# Fitting an antibody to a charged helical surface

How can an antibody grip a surface where a few hydrophobic side chains lie among charged and polar ones? Covering the hydrophobic groups pays, but polar groups that lose their water need new partners. That is the problem posed by this mostly helical site on a DUF4180 domain-containing protein from Prevotellaceae.

Target sequence: MVAEVSANDMLLTAPEDANDLLGNAYYQGFDGMIISADKISPRFFDLKTRLAGEILQKFSTFRMRLAIVGNFSTFTSESLKSFVYESNRGSLIHFSPTTADAVAWFENQFCHR

Starting antibody Fv: VH: QVQLVQSGAELKKPGASVKLSCKASGYLFTLYALSWVKQATGQGLEWIGEIDPGDDEIYYNEKFKGRATLTADKSTSTAYMELRSLRSEDSAVYFCARKSLTGDFDIWGTGTTVTVSS VL: DIQMTQSPSSLSASVGDRVTITCKASDHIDKYLAWYQQKPGQAPRLLISGASNLQTGVPSRFSGSGTGKDYTLTISSLQPEDFATYYCQQYYDYPFTFGGGTKVEIK

In silico complex, binder last:
Amino acid sequence: MVAEVSANDMLLTAPEDANDLLGNAYYQGFDGMIISADKISPRFFDLKTRLAGEILQKFSTFRMRLAIVGNFSTFTSESLKSFVYESNRGSLIHFSPTTADAVAWFENQFCHR
Amino acid sequence: QVQLVQSGAELKKPGASVKLSCKASGYLFTLYALSWVKQATGQGLEWIGEIDPGDDEIYYNEKFKGRATLTADKSTSTAYMELRSLRSEDSAVYFCARKSLTGDFDIWGTGTTVTVSS
Amino acid sequence: DIQMTQSPSSLSASVGDRVTITCKASDHIDKYLAWYQQKPGQAPRLLISGASNLQTGVPSRFSGSGTGKDYTLTISSLQPEDFATYYCQQYYDYPFTFGGGTKVEIK
């Protein structure tokens, strides 16, 4: 069961924001989330802030998977490109070009369990 | 296996320079910053500085600024620390350590012993 | 620079004992605090990050707590493999700094 998260305001602006998001999804029985990149704080994509690391640590603790939907070909930082590459080879977080691709990724994750 | 393999022991005279290496394997070298940490015999740990090979950013502890130089070679996944104008108090084990995405040091190198003696 | 004051500097304990080590920062470090274990001739090993987050593969008898300036590492039932030196480290702000260490010895 995967939740597609939408909001008027920016999401994941601090590690504490993940607590509420994860708690609500966990209580409702979701195993994963889909969030559009344009709804995620730019600080998440600045690895030096430690925000991405702290948030993903919380996702791992909740056993909650994350798909981020957006255009990642525009990333210029080698650290950030490496983060996308390594993430997409794993099972915790996926950088997906479309919502359909994110859904397909989750289906592969749950079918091969 | 994620690991950091450091160069072998060094014996130097006062005033010389030393260049230590730290070869990373098992992970994407450009994803994580690397720090260098000094431990003199029977003493605690002291942070020297940090290099981010993905963004070419370098931070130094002011105590070592001007004597330590951090570099990295992305093609060989190897970080280097050069320490110049060696003194007897520079005798120590020097570790490299990987900075995780949460900022702690999750992977440590094997350490390199540097001995500075007349 | 943020100074880390760790106590005690050493302690003697028996297998099965509860051991508590404290670390005090000279300024607020907002739980950006790690604990490392080091045995003679070895590199430090990360036990706990973020003041309380137990690392994968670290036994559950290890726990960390604290906020602001005051942090604690607890070993609930000391085992033979736990005799080592323990260091706290703040990674809130540059330069990163370590406590002076606590040597845990066999009684």
């Amino acid at each position: 069961m995967v939740a597609e998260v939408s909001a008027n305001d920016m999401l994941l602006t601090a590690p504490e924001d993940a607590n509420d998001l994860l708690g609500n999804a966990y209580y409702q029985g979701f195993d994963g989330m889909i969030i559009s990149a344009d709804k995620i704080s730019p600080r998440f994509f600045d690895l030096k802030t430690r925000l991405a690391g702290e948030i993903l640590q919380k996702f791992s603790t909740f056993r909650m998977r994350l798909a981020i939907v957006g255009n990642f070909s525009t990333f210029t930082s080698e650290s950030l490109k490496s983060f996308v590459y390594e993430s997409n080879r794993g099972s915790l977080i996926h950088f997906s070009p479309t919502t359909a691709d994110a859904v397909a990724w989750f289906e592969n994750q749950f079918c091969h369990r | 296996q994620v690991q950091l393999v450091q160069s072998g022991a060094e014996l130097k005279k006062p005033g010389a320079s030393v260049k230590l290496s730290c070869k990373a394997s098992g992970y994407l070298f450009t994803l994580y910053a690397l720090s260098w940490v000094k431990q003199a015999t029977g003493q605690g740990l002291e942070w020297i500085g940090e290099i981010d090979p993905g963004d070419d950013e370098i931070y130094y502890n002011e105590k070592f600024k001007g004597r330590a130089t951090l570099t990295a070679d992305k093609s060989t996944s190897t970080a280097y620390m050069e320490l110049r104008s060696l003194r007897s108090e520079d005798s120590a084990v020097y570790f490299c350590a990987r900075k995780s995405l949460t900022g702690d040091f999750d992977i440590w190198g094997t350490g390199t012993t540097v001995t500075v003696s007349s | 620079d943020i100074q880390m004051t760790q106590s005690p500097s050493s302690l003697s304990a028996s297998v099965g004992d509860r051991v508590t080590i404290t670390c005090k920062a000279s300024d607020h470090i907002d739980k950006y605090l790690a604990w490392y274990q080091q045995k003679p001739g070895q590199a430090p090993r990360l036990l706990i990050s973020g003041a309380s987050n137990l690392q994968t593969g670290v036994p559950s008898r290890f726990s960390g707590s604290g906020t602001g300036k005051d942090y604690t590492l607890t070993i609930s039932s000391l085992q033979p493999e736990d005799f080592a030196t323990y260091y706290c480290q703040q990674y809130y702000d540059y330069p990163f700094t370590f406590g002076g260490g606590t040597k845990v010895e066999i009684k």

All structures and binding outcomes here are computed, not measured. Numbering is sequential along each chain; binder residues are marked VH or VL, and unmarked residues belong to the target. Each round edits the parent, the best design so far.

## CDR-H1 and the other binding loops

Round 1. What happens with L to Y at position 28 and T to W at position 102, both in VH?

Prediction: The modelled interaction gets much weaker, and the parent stays. VH L28 rests against the target's S82, Y85 and E86, while VH T102, in CDR-H3, lies against G53 and E54. The variant cannot be placed reliably. The larger rings may crowd these helices, but neither edit can be blamed alone.

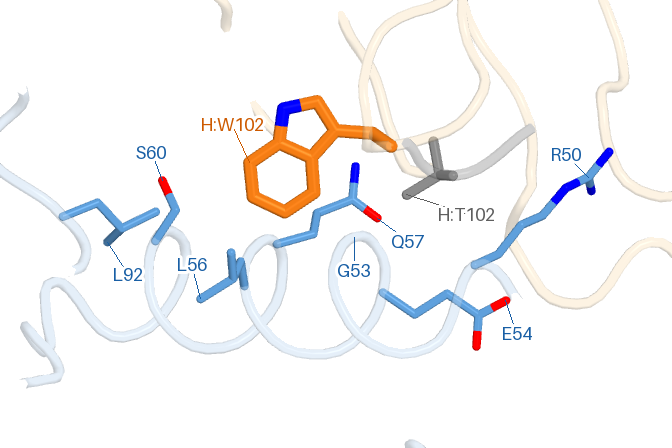
T to W at VH position 102 near target G53, E54 and Q57, with the old side chain gray, the new one orange and the target blue. Each close-up shows one of several predicted models, with close polar atoms joined by dashes; the text goes by what most predictions agree on, which may be fewer bonds.

Round 2. What about L to I at position 31 of VH, with F to Y at position 96 of VL?

Prediction: The modelled interface improves, and both edits carry forward. VH I31 meets S82, F83 and E86, as leucine does. In CDR-L3, VL Y96 grazes R50, whereas phenylalanine has no steady contact. Isoleucine's branching may fit the helix better, or the added hydroxyl may suit the arginine's surroundings; the effects are not separated.

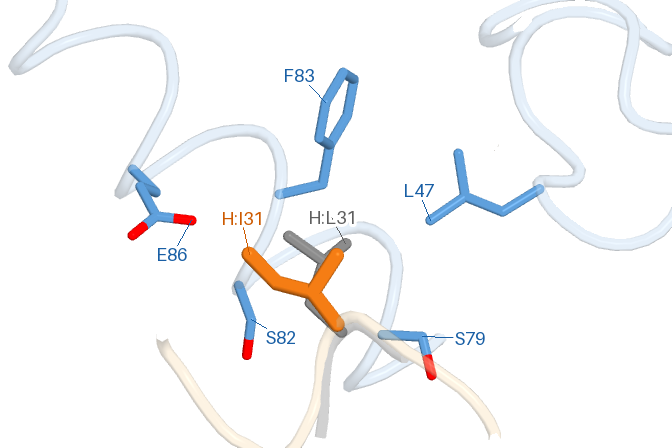
L to I at VH position 31, beside target S82, F83 and E86.

Round 3. How do T to S at position 30 and G to D at position 54, both in VH, fare?

Prediction: Modelled binding is about the same, so the parent stays. VH S30 keeps threonine's contact with E78 and hydrogen bond to S82, but loses the backbone bond to S79. In CDR-H2, where glycine only brushes E78 and S79, VH D54 hydrogen-bonds to S77, S79 and the nearby backbone. It also brings negative charge close to E78, which may offset those gains.

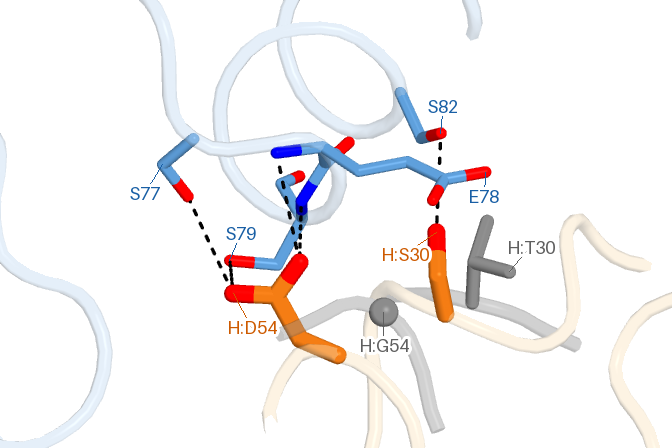
T to S at VH position 30 and G to D at VH position 54, with target S77, E78, S79 and S82.

Round 4. What does L to S at position 28 of VH do?

Prediction: The modelled interaction holds roughly level, and the edit is not kept. VH S28 gives up leucine's packing against S82 and Y85 but hydrogen-bonds to E86 through both side chain and backbone. Polar contact seems to compensate for the lost hydrophobic surface.

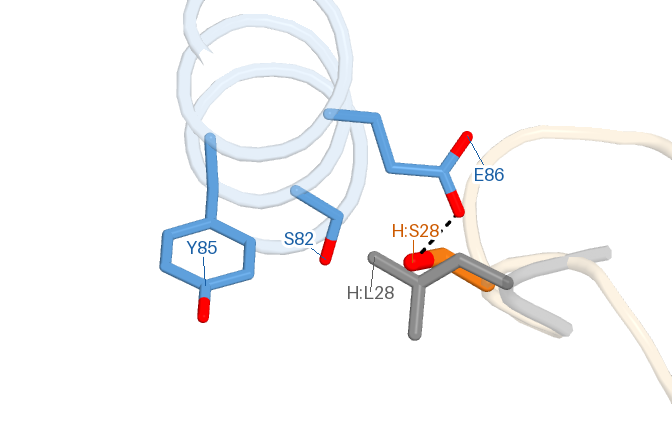
L to S at VH position 28, near target S82, Y85 and E86.

Round 5. And I to T at position 31 of VH?

Prediction: This is predicted to weaken binding, so isoleucine stays. VH T31 still touches F83 but no longer packs against S82 or E86. Threonine branches like isoleucine but is smaller and more polar, so it probably covers this patch less well.

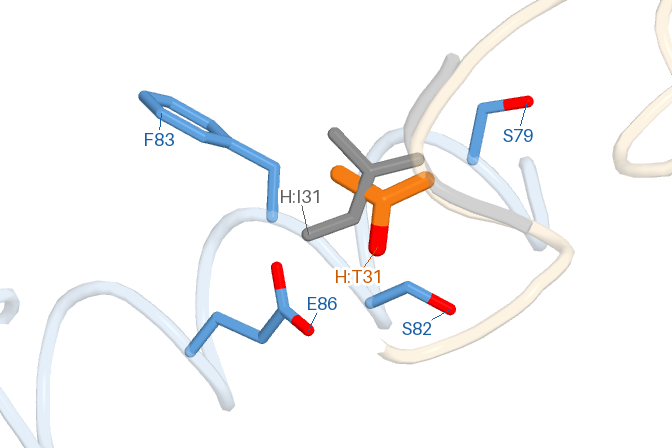
I to T at VH position 31, with target S82, F83 and E86.

## CDR-L3 and CDR-H2

Round 6. What follows from Y to F at position 91 of VL?

Prediction: The variant is predicted to bind more weakly and is set aside. Either residue hydrogen-bonds to R50 through its backbone, so that contact does not explain why removing the hydroxyl matters.

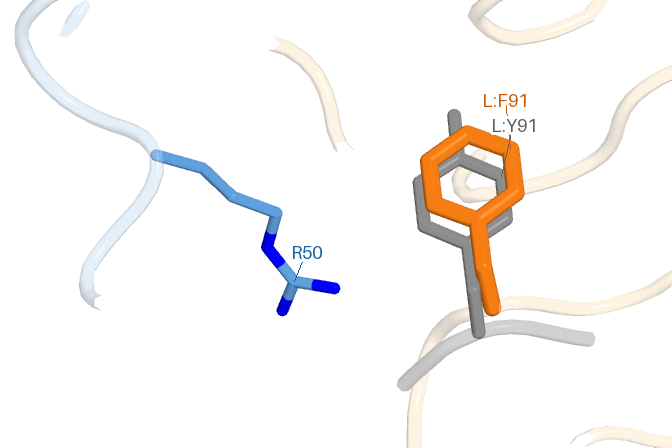
Y to F at VL position 91, beside target R50.

Round 7. How does the interface respond to G to F at position 54 of VH?

Prediction: The modelled interface deteriorates sharply, and the parent stands. VH G54 lies at the edge of E78 and S79, and with phenylalanine no dependable binding arrangement emerges. The ring may be too bulky for the space.

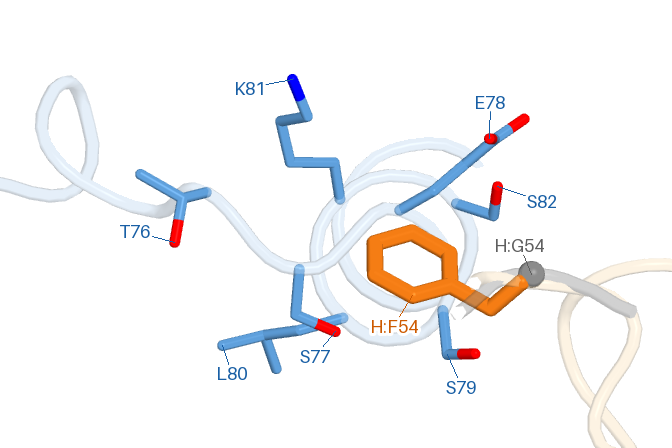
G to F at VH position 54, overlaid on the parent's pose near target S77, E78 and S79.

Round 8. How does it respond to G to A at position 54 of VH?

Prediction: The modelled interaction gets stronger, and this becomes the parent. VH A54 turns a glancing contact into packing against S79. Nearby, VH D52 trades its hydrogen bond to S79 for a salt bridge with K48, though that also occurs in variants that do not improve. The methyl group plausibly fills a small gap or steadies the loop.

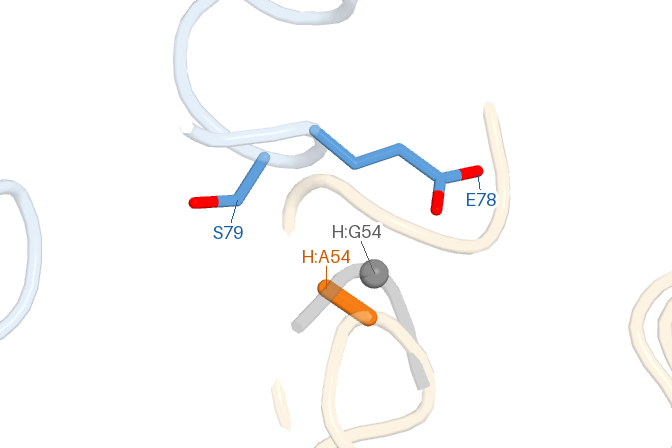
G to A at VH position 54, next to target E78 and S79.

## Around the target's S82, R50 and S79

Round 9. What comes of combining L to S at position 28 with I to A at position 31, both in VH?

Prediction: The pair is predicted to weaken binding greatly and is dropped. In the parent, these side chains together cover S82, F83, Y85 and E86; the variant has no trustworthy placement. Since the serine edit alone is neutral in an earlier parent, the likely cause is alanine or shrinking both residues at once.

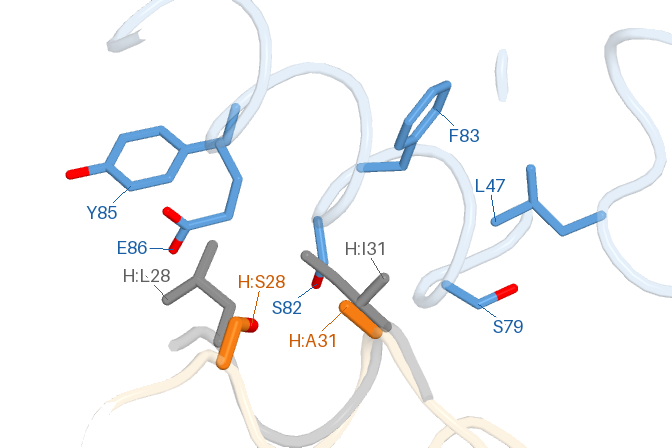
L to S at VH position 28 and I to A at VH position 31, with target S82, F83, Y85 and E86.

Round 10. What is the effect of Y to D at position 92 of VL?

Prediction: The design is predicted to bind more tightly and becomes the parent. VL Y92 has no lasting contact with the target, while VL D92 just reaches R50. Attraction between opposite charges is a reasonable explanation, although no salt bridge appears.

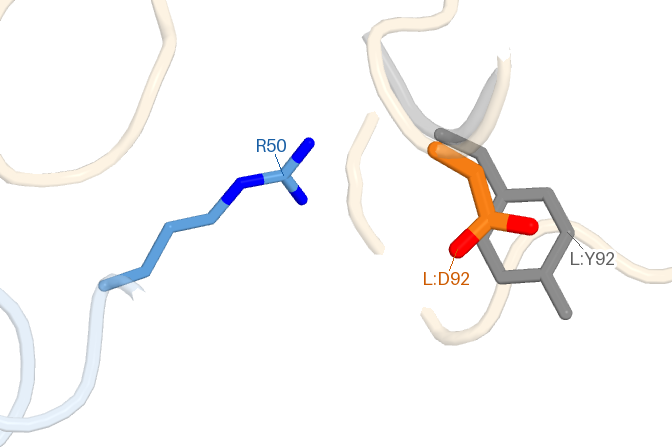
Y to D at VL position 92, near target R50.

Round 11. Where does A to Q at position 54 of VH lead?

Prediction: The modelled interaction gets weaker, so alanine remains. VH Q54 still lies against S79 and adds hydrogen bonds to S77 and the S79 backbone. These may not repay the cost of immobilizing a long polar side chain and stripping away its water.

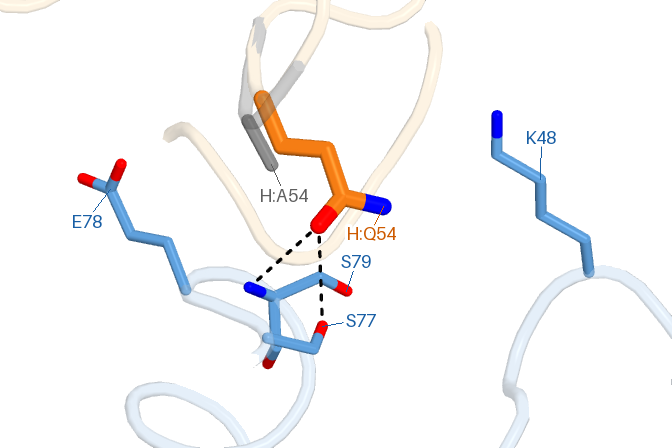
A to Q at VH position 54, with target K48, S77, E78 and S79.

## CDR-H3, the VL framework and CDR-H1

Round 12. What about T to D at position 102 of VH, with S to W at position 49 of VL?

Prediction: The modelled interface deteriorates severely, and neither edit is kept. In the parent, VH T102 sits against G53, E54 and Q57, and framework residue VL S49 skims Q57. The variant's placement is uncertain. Aspartate could repel E54, and tryptophan could crowd Q57, but their effects cannot be told apart.

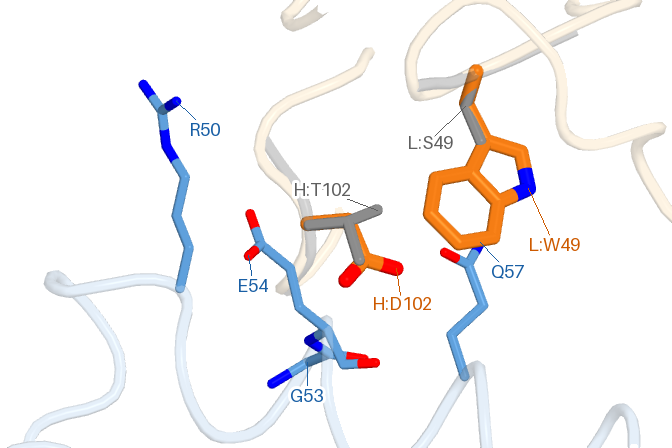
T to D at VH position 102 and S to W at VL position 49, overlaid on the parent's pose near target G53, E54 and Q57.

Round 13. How does I to M at position 31 of VH fare?

Prediction: It is predicted to weaken binding, and the parent stays. VH M31 reaches the same S82, F83 and E86, but VH L28 loses its backbone bond to E86 and VH L101 its contact with L47. Flexible methionine may seat the surrounding loops less well than isoleucine.

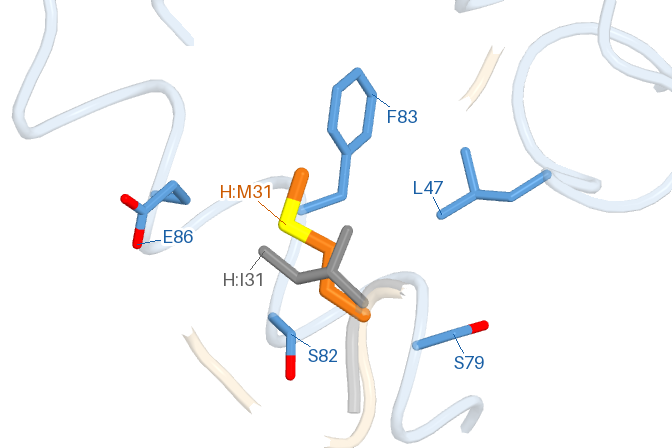
I to M at VH position 31, among target L47, S82, F83 and E86.

Round 14. What happens with I to A at position 31 and K to V at position 99, both in VH?

Prediction: The variant is predicted to bind far more weakly and is discarded. VH A31 retains S82 but loses F83 and E86. Valine removes the positive charge of VH K99 near R50, yet makes no steady contact itself. The salt bridges from VH D52 and VH D55 to K48 also disappear. These losses probably outweigh any relief from repulsion, though neither edit is tested alone.

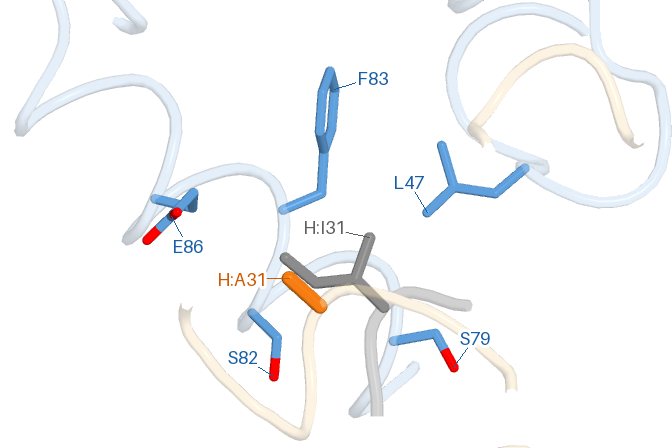
I to A at VH position 31, beside target S82, F83 and E86.

Round 15. What does T to H at position 30 of VH do?

Prediction: The modelled interaction gets much weaker, so threonine stays. VH H30 preserves the contact with E78 and the hydrogen bond to S82, and adds packing against S82. The contacts do not account for the decline.

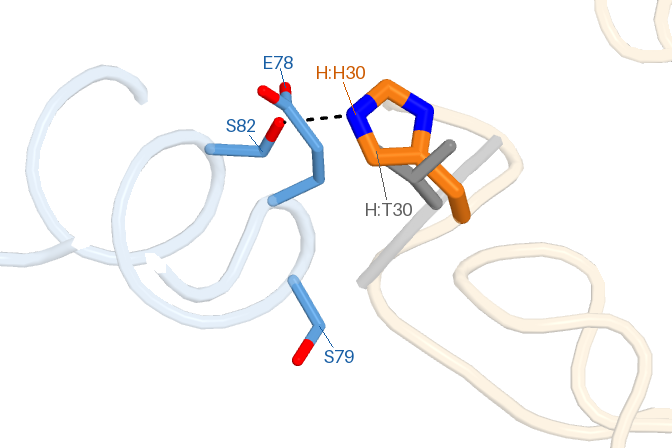
T to H at VH position 30, with target E78, S79 and S82.

## The whole interface

The best design comes from round 10 and is predicted to bind far more tightly than the start, with a confidently modelled interface. It carries VH I31, VH A54, VL D92 and VL Y96.

Final sequence: VH: QVQLVQSGAELKKPGASVKLSCKASGYLFTIYALSWVKQATGQGLEWIGEIDPADDEIYYNEKFKGRATLTADKSTSTAYMELRSLRSEDSAVYFCARKSLTGDFDIWGTGTTVTVSS VL: DIQMTQSPSSLSASVGDRVTITCKASDHIDKYLAWYQQKPGQAPRLLISGASNLQTGVPSRFSGSGTGKDYTLTISSLQPEDFATYYCQQYDDYPYTFGGGTKVEIK

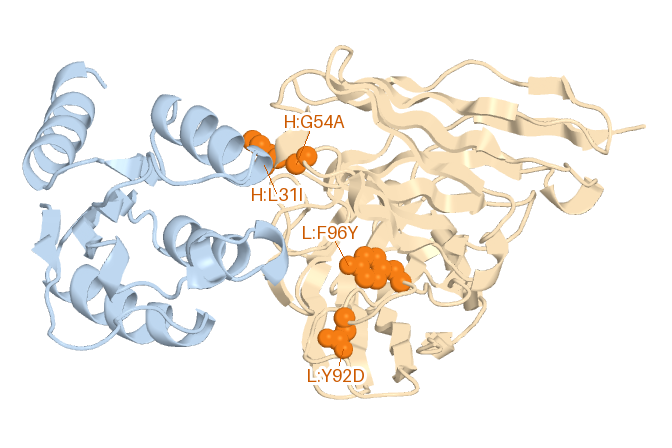
The final complex, with the target pale blue, the binder pale orange and side chains that differ from the start as orange spheres.

What does this target want from a binder? The predictions favor hydrophobic cover around F83, supplied by VH I31 and VH L101, and a small side chain, alanine, at VH position 54 against S79. Complementary charges surround this patch: VH D52, VH D55 and VH E57 pair with K48, VH K74 pairs with E78, and VL D92 lies near R50. The favored design also keeps compact threonines at VH positions 30 and 102, tyrosine at VL position 91, and hydrogen bonds from VL Y32 to E54 and VL N53 to Q57.

VH position 28 tolerates serine as a lone edit. The predictions disfavor smaller or more flexible replacements for VH I31, phenylalanine or glutamine at VH position 54, and histidine at VH position 30. Tryptophan and aspartate at VH position 102 are suspect, though only from paired edits. At this site, extra hydrogen bonds alone are a poor guide to stronger predicted binding.